Researcher: The binder, an antibody Fv, covers a surface of helices and adjoining loops on a bacterial stress-response A/B barrel domain-containing protein.

The target sequence: MIKHIVMWKLKDEAEGNSKAENAKIIKNSLEDLKEKINEIVHLEVGIDVNKSEQAYDVVLYSTFNSLEDLDSYQKNPDHVKAGYFVKKVASSRVVVDYEV

The starting binder: VH: DVQLQESGPSLVKPSQTLSLTCSVTGDARYYPEWSWIRKFPGNRLEYMGYVYFNIFAAYNPSLKSRISITRDTSKNQYYLDLNSVTTEDTATYYCANDSTGYWGQGTLVTVSA VL: DIVLTQSPATLSVTPGNSVSLSCRASQSVDHYLHWYQQKSHESPRLLIKYANKRESGIPSRFRGRGRGTRFRLSINSVETEDFGMYFCQQSYGDIRTFGGGTKLEIK

Predicted starting complex, target first:
């Protein structure tokens, strides 16, 4: 199984919304994919609460059966659509994909 | 719960533009996809189109030359503009959020000379 | 456009009996098929999303099945509050479409 972990820092304001509002939009948009995309074994979006100096703002924590399924997920039109919004409001992105 | 409220004229003359507003409160305003649907006399539903936040919109091909759906990012409002209406555009118009399944109460628009 | 054909147009049932409503798509919509209920003087209500996933608060007597071009909504032991219009909707294409509806009425 593959864990796909992504973290974003968000712009302070973007798309007419605050960072906090955009974090909620990302969470709702990505978690909705659980019902739309069959390749998803598990998907959770977290919003940072501690606000430490090195903290990112939003995390995606997800599980797929294989790298092939992760690739299918990433190319899914509903994922691509959500990605457009994330790209407009995020200032940085880091990712780790690992086997379990 | 989410409150969606359609507003606009109840009567429009043929050849004019029908303009409606959807005002959104509650958690639904944190979802980026907003649509307009209309119900004709006789219970037929037609999906008119949607706007994905303020990034792009998609429209029913039968309406494509006449329809515009837009968002005001500062007011949590979405708009429908339907140009060059005829009596066949008489319907109850709903705004809806596709992700939550919430619909407004609907507004009847009559197109009549 | 993806055309959804619902049958029957009207279904008369005595409360307590079970029914099955049909929705057929003109091309495959995979699992992107949803069911709505609309009672008189109310806005449509989402019952089932993605063919078989009941929305929160929807009674277990409502059951969705199907994939591809053929879908059914089953209502086990119909209750008096279940009467009204039922619509299927697809979200596979860029533009969603609705079926013509099935009226569920008391026999």
């Amino acid at each position: 199984m593959i864990k796909h972990i992504v973290m974003w820092k968000l712009k302070d304001e973007a798309e007419g919304n605050s960072k906090a509002e955009n974090a909620k939009i990302i969470k709702n948009s990505l978690e909705d994919l659980k019902e739309k995309i069959n390749e998803i074994v598990h998907l959770e979006v977290g919003i940072d609460v501690n606000k430490s100096e090195q903290a990112y703002d939003v995390v995606l924590y997800s599980t797929f059966n294989s790298l092939e399924d992760l690739d299918s997920y990433q190319k899914n039109p509903d994922h691509v659509k959500a990605g457009y919004f994330v790209k407009k409001v995020a200032s940085s992105r880091v990712v780790v994909d690992y086997e379990v | 719960d989410v409150q969606l409220q359609e507003s606009g004229p109840s009567l429009v003359k043929p050849s004019q533009t029908l303009s409606l507003t959807c005002s959104v409160t509650g958690d639904a305003r944190y979802y980026p996809e907003w649509s307009w649907i209309r119900k004709f006399p006789g219970n037929r539903l037609e999906y008119m189109g949607y706007v994905y936040f303020n990034i792009f919109a998609a429209y029913n091909p039968s309406l494509k030359s006449r329809i515009s759906i837009t968002r005001d990012t500062s007011k949590n409002q979405y708009y429908l503009d339907l140009n060059s209406v005829t009596t066949e555009d008489t319907a109850t118009y709903y705004c809806a959020n596709d992700s939550t399944g919430y619909w407004g109460q609907g507004t009847l628009v009559t197109v009549s000379a | 456009d993806i055309v959804l054909t619902q049958s029957p147009a009207t279904l008369s049932v005595t409360p307590g009996n079970s029914v099955s409503l049909s929705c057929r798509a003109s091309q495959s919509v995979d699992h992107y098929l949803h069911w709505y209920q609309q009672k008189s003087h109310e806005s449509p209500r989402l019952l089932i999303k993605y063919a078989n996933k009941r929305e929160s608060g929807i009674p277990s007597r409502f059951r969705g099945r199907g994939r591809g071009t053929r879908f059914r909504l089953s209502i086990n032991s119909v209750e008096t509050e279940d009467f009204g219009m039922y619509f299927c909707q697809q979200s596979y294409g860029d533009i969603r479409t609705f079926g013509g509806g099935t009226k569920l009425e008391i026999k």

What evidence do we have?

Modeller: Every structure and outcome here is a computed prediction, with no binding measured. Numbering runs sequentially along each chain. Binder residues are marked HC (heavy chain) or LC (light chain); unmarked ones are the target's.

Researcher: The first mutant has HC Y to K at position 30, E to Q at 33 and F to L at 53, plus LC Y to R at 50. Is it less effective at binding?

Modeller: No, it is predicted to be far more effective, and becomes the template. In CDR-L2, LC Y50 rests against E35 and K36, whereas arginine hydrogen-bonds to N38 and the E35 backbone. HC Q33 turns a salt bridge with K81 into a hydrogen bond, HC L53 keeps the contact with I25 and F85, and HC K30 leaves E21, K24 and I25. The binder also shifts, so no single replacement can take the credit.

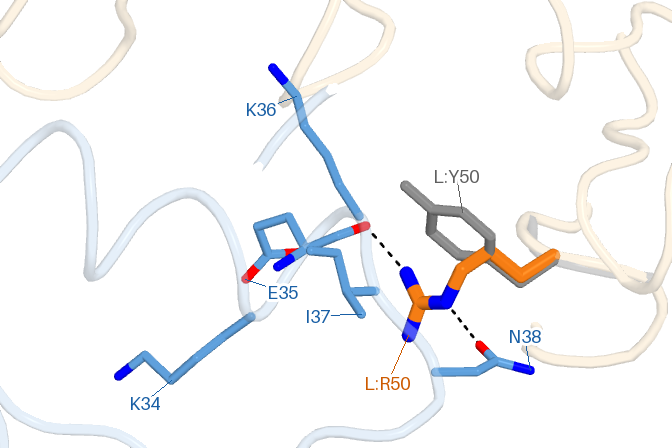
LC Y to R at position 50 near E35 and N38, with the old side chain gray, the new orange and target residues blue. Here and below, any dashes link polar atoms that lie close in one sampled model; a bond that most other predictions lack is treated as absent in the text.

Researcher: With HC K to H at position 30 and P to R at 32, plus LC H to T at 31 and Y to V at 92, is binding tighter or looser?

Modeller: Far looser in the prediction, with no reliable placement. In the template, HC P32 lies against D32 and LC H31 bonds to N38, while the other two only graze the target. Losing proline might loosen CDR-H1, but the cause is unresolved.

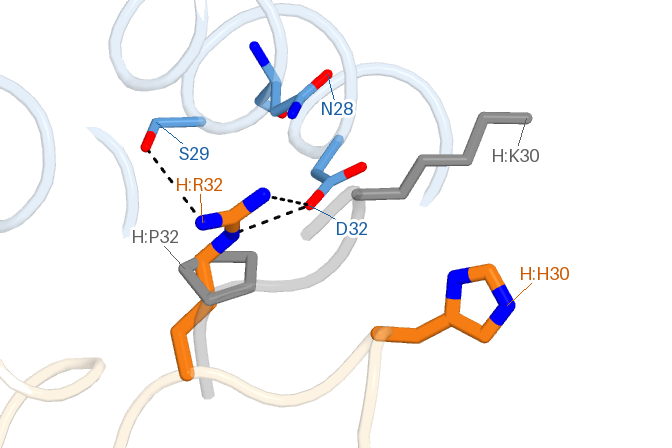
HC P to R at position 32 and K to H at 30, near N28, S29 and D32.

Researcher: What happens with LC K to S at position 49?

Modeller: Binding probably deteriorates sharply, and the model finds no convincing complex. This framework lysine forms a salt bridge with E35. Serine is short and uncharged, so that pairing seems important.

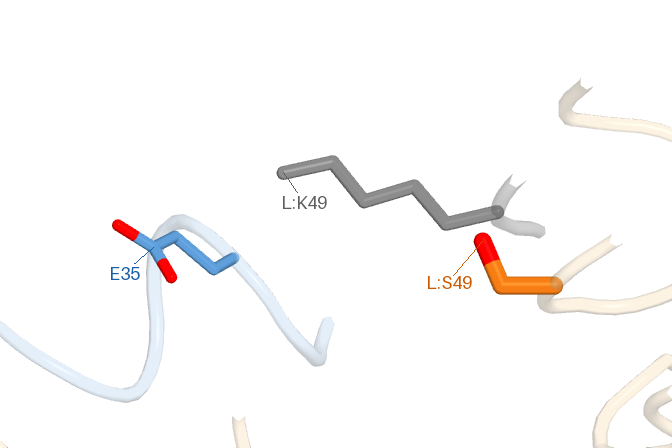
LC K to S at position 49, beside E35.

Researcher: If LC D to S at position 30 is the only difference, does binding remain the same?

Modeller: No, it is predicted to increase, and this becomes the template. The CDR-L1 aspartate sits near the negative E39. Serine makes no lasting contact, so the benefit probably comes from relieving repulsion. Elsewhere, HC Y52 gains a hydrogen bond to the A82 backbone.

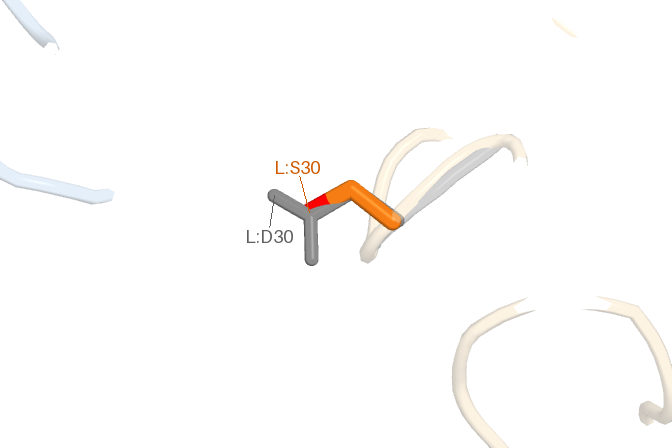
LC D to S at position 30, with no target residue close enough to draw.

Researcher: Take HC Y to T at position 50, Y to F at 52 and L to E at 53, plus LC H to G at 31. Do they help or harm?

Modeller: They harm predicted binding greatly, leaving the complex uncertain. The template's CDR-H2 tyrosines hydrogen-bond to K81 and the A82 backbone, and LC H31 touches N38. Besides removing those side chains, the mutant puts a charge where HC L53 meets the hydrophobic I25 and F85, which is plausibly costly.

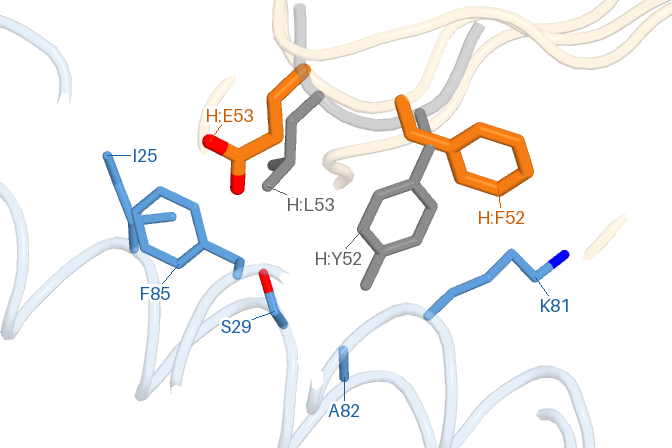
HC Y to F at position 52 and L to E at 53, overlaid on the template pose near I25, A82 and F85.

Researcher: Do HC Y to I at position 31, P to G at 32, F to I at 56 and S to N at 99 make the binder less effective?

Modeller: Yes, far less in the model, which cannot place it with confidence. The template's HC Y31, P32 and S99 gather around D32, while HC F56 lies against K81 and Y84. Either patch could be responsible.

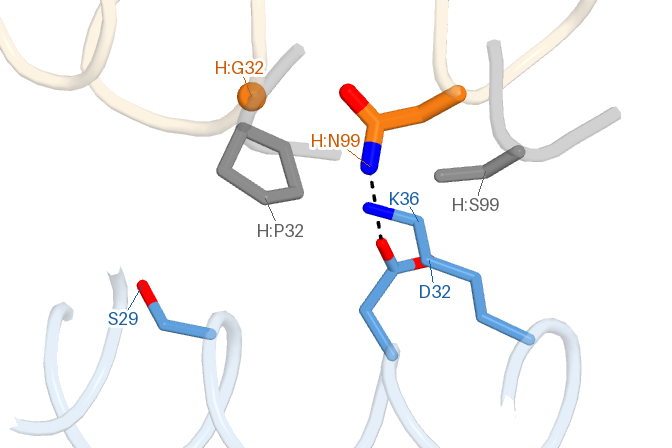
HC S to N at position 99 and P to G at 32, near D32 and K36.

Researcher: Is binding tighter or looser with HC Y to W at position 31 and P to R at 32, plus LC Y to N at 32 and Y to F at 92?

Modeller: Much looser, as predicted, and without a dependable pose. The template's LC Y32 hydrogen-bonds to E39 and the N38 backbone, which asparagine may be too short to reach. The HC replacements beside D32 could also contribute.

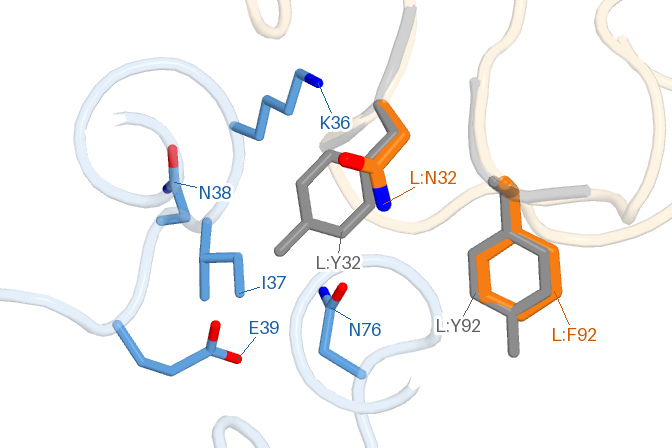
LC Y to N at position 32 and Y to F at 92, overlaid on the template pose near N38, E39 and N76.

Researcher: What happens with HC Y to R at position 31, L to F at 53 and I to V at 55, plus LC Y to K at 32?

Modeller: Binding probably deteriorates greatly, despite new salt bridges from HC R31 to D32 and LC K32 to D78. The lysine abandons N38 and E39, HC F53 leaves F85, HC V55 loses Y84, and HC Y52 lets go of A82. The new charge pairs apparently cannot compensate.

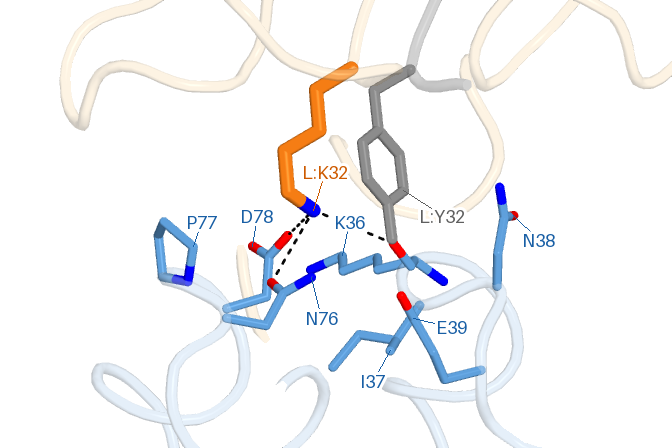
LC Y to K at position 32, near K36, N76 and D78.

Researcher: With HC I to L at position 55 and S to N at 99, plus LC R to Y at 50 and E to A at 55, does binding remain the same?

Modeller: No, it is expected to fall steeply, and no trustworthy arrangement emerges. LC E55 has no regular partner, but the others touch separate patches in the template: Y84 and F85, D32 and K36, and E35 and N38. Their effects cannot be separated here.

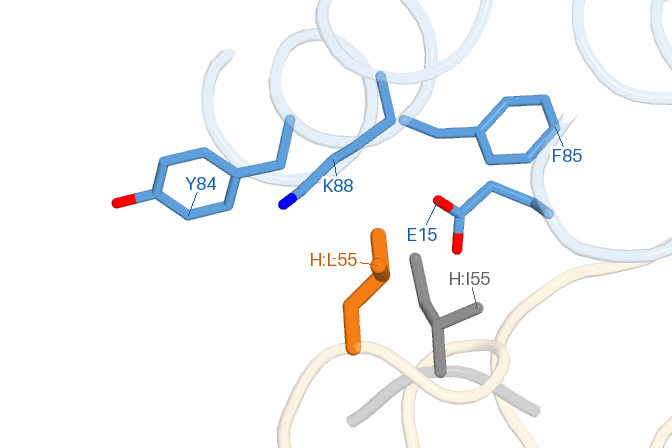
HC I to L at position 55, near Y84 and F85.

Researcher: Do HC K to W at position 30, Y to K at 52 and F to I at 56, plus LC R to A at 50, help or harm?

Modeller: They do great predicted harm, and the placement is unclear. Two aromatic rings that lie against K81 disappear, and the incoming lysine may repel it. Alanine also cannot supply the side-chain hydrogen bonds of LC R50.

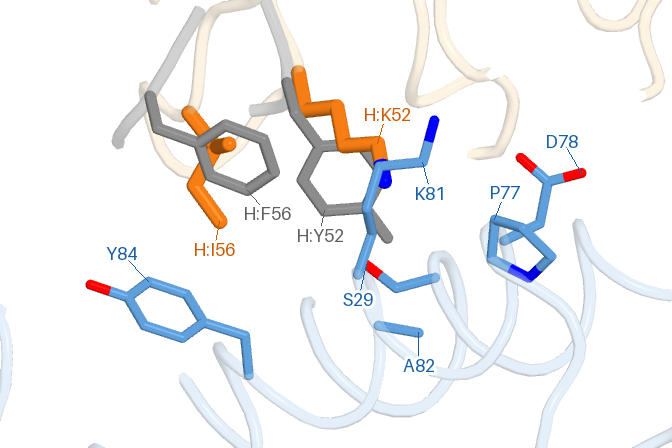
HC Y to K at position 52 and F to I at 56, overlaid on the template pose near K81, A82 and Y84.

Researcher: Is the binder less effective with HC Y to F at position 31, P to W at 32 and L to V at 53, plus LC Y to F at 32?

Modeller: Yes, far less by prediction, with no settled pose. Phenylalanine lacks the hydroxyl LC Y32 can offer near N38 and E39. Tryptophan might also crowd D32, and valine might fall short of I25 and F85.

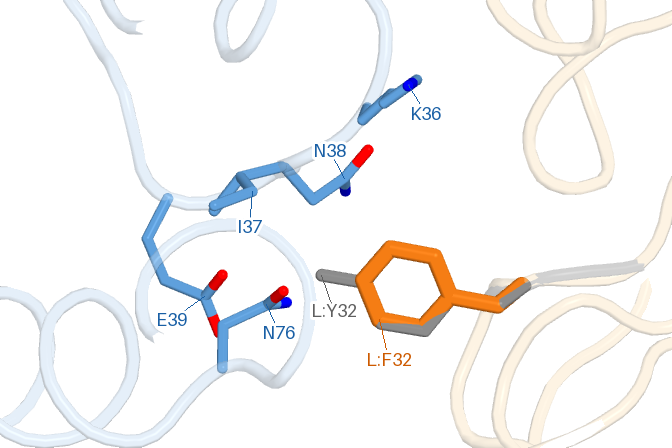
LC Y to F at position 32, overlaid on the template pose near N38 and E39.

Researcher: Does LC R to Y at position 50 alone bind more tightly or more loosely?

Modeller: Far more loosely, the model predicts. The restored tyrosine rests on E35 and K36 and bonds to the K36 backbone, but the arginine's bonds to the E35 backbone and N38 go. LC K53 picks up N38, while LC Y32 loses E39. A long, positive hydrogen-bond donor seems to suit this acidic stretch better.

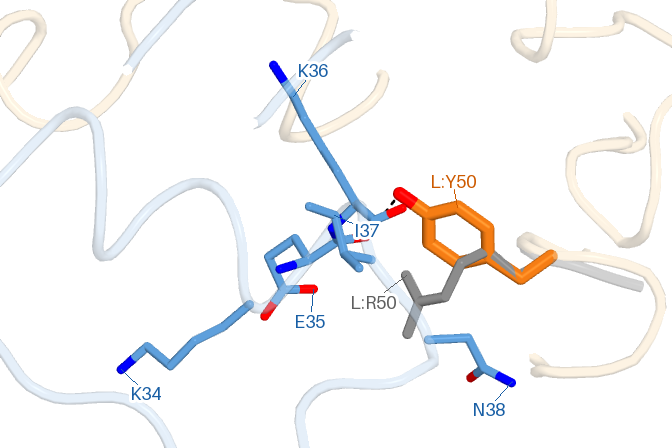
LC R to Y at position 50, near E35, K36 and N38.

Researcher: What happens with just HC Y to I at position 31?

Modeller: Binding probably deteriorates badly, and the pose becomes uncertain. The tyrosine only brushes D32, so contacts do not explain this. It may support the shape of CDR-H1.

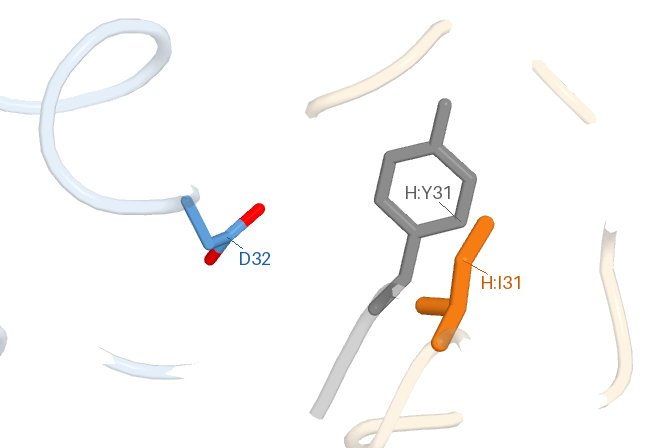
HC Y to I at position 31, overlaid on the template pose near D32.

Researcher: If HC I to L at position 55 is the only difference, does binding remain the same?

Modeller: No, it is predicted to decrease. Both isomers sit against Y84 and F85, so the contacts offer no explanation, though isoleucine's branching may fit more snugly.

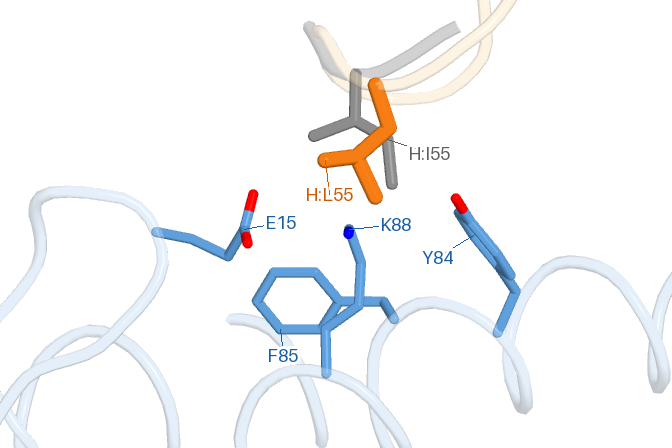
HC I to L at position 55, against Y84 and F85.

Researcher: Does LC Y to R at position 32 help or harm?

Modeller: It harms modelled binding greatly. Arginine bonds to N38 and the K36 backbone but gives up E39. The binder shifts, and HC Q33 loses its hydrogen bond to K81, as does HC R29 to N28. Tyrosine may help keep both chains in position.

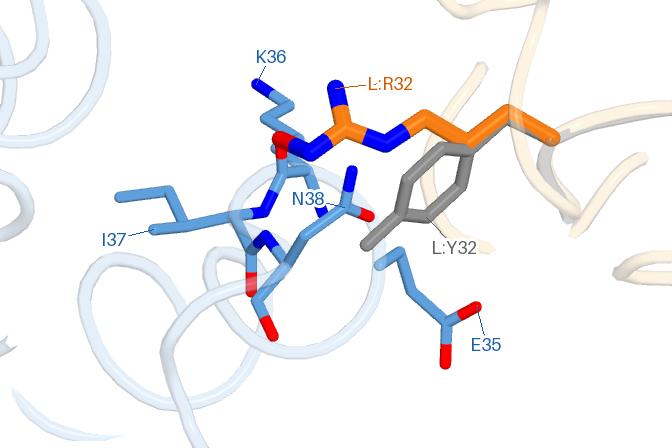
LC Y to R at position 32 near K36 and N38, with the template overlaid on the new pose.

Researcher: Do HC Y to F at position 52 and S to T at 99, plus LC Y to W at 32 and R to G at 50, make it less effective?

Modeller: Yes, much less is the prediction, and no credible pose appears. All four template residues hydrogen-bond to the target, so even the conservative replacements may disturb that network.

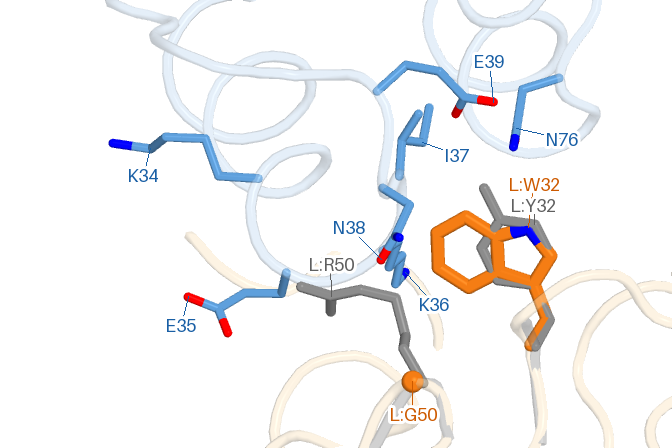
LC Y to W at position 32 and R to G at 50, overlaid on the template pose near E35, N38 and E39.

Researcher: Is binding tighter or looser with HC S to N at position 99 alone?

Modeller: Far looser in the model, with the complex unresolved. This CDR-H3 serine hydrogen-bonds to both D32 and K36. Asparagine is also polar, but probably too large or wrongly shaped for that spot.

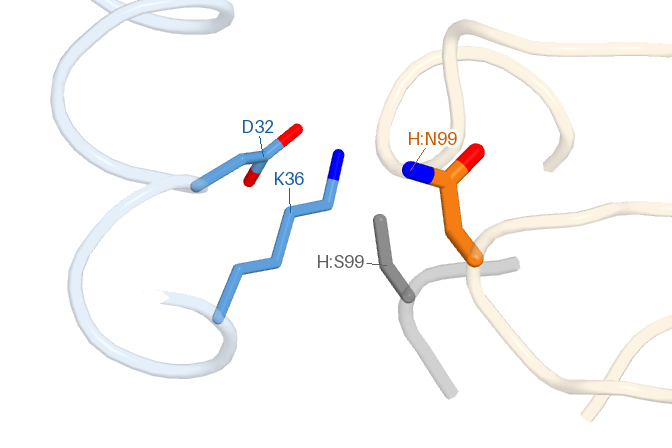
HC S to N at position 99, near D32 and K36.

Researcher: What happens with HC Y to F at position 31, Y to L at 52 and I to T at 55, plus LC Y to F at 32?

Modeller: Binding probably deteriorates severely, again without a reliable placement. The mutant removes tyrosine hydroxyls near A82 and E39 and puts a polar group against Y84 and F85. Any of these might matter.

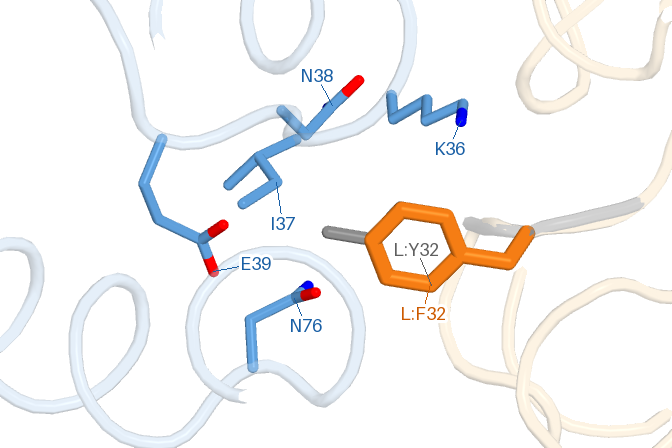
LC Y to F at position 32, overlaid on the template pose beside N38 and E39.

Researcher: Which design is best overall?

Modeller: The template carrying HC K30, Q33 and L53 with LC S30 and R50. Its interface is confidently modelled, and its predicted binding is far better than the starting binder's.

Its sequence: VH: DVQLQESGPSLVKPSQTLSLTCSVTGDARKYPQWSWIRKFPGNRLEYMGYVYLNIFAAYNPSLKSRISITRDTSKNQYYLDLNSVTTEDTATYYCANDSTGYWGQGTLVTVSA VL: DIVLTQSPATLSVTPGNSVSLSCRASQSVSHYLHWYQQKSHESPRLLIKRANKRESGIPSRFRGRGRGTRFRLSINSVETEDFGMYFCQQSYGDIRTFGGGTKLEIK

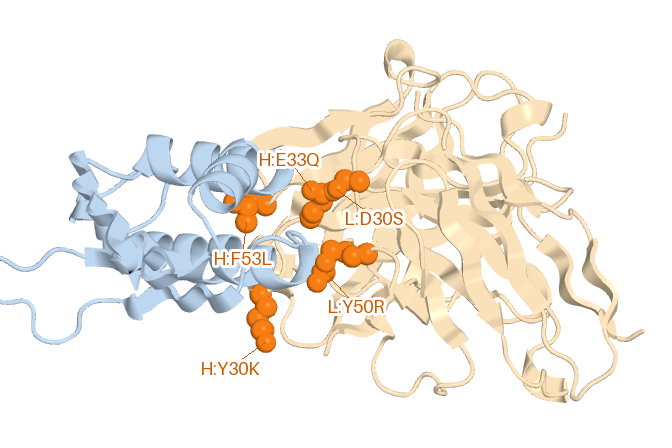
The final complex, target pale blue and binder pale orange, with side chains that differ from the start as orange spheres.

Researcher: What does this target want from a binder?

Modeller: Along E35 to E39, the predictions favor positive side chains at LC 49 and 50, tyrosine at LC 32, and a neutral serine at LC 30. They favor a small hydroxyl at HC 99 for D32 and K36, isoleucine at HC 55 against Y84 and F85, and keeping HC Y31 despite its slight contact.

With support only from contacts and combined replacements, they also favor HC L53 against I25 and F85, and HC Y50, Y52 and F56 around K81, which also pairs with HC Q33 and LC D94.

They argue against negative charge near E39, extra bulk at HC 99, and trading established hydrogen bonds and hydrophobic contacts for new charge pairs.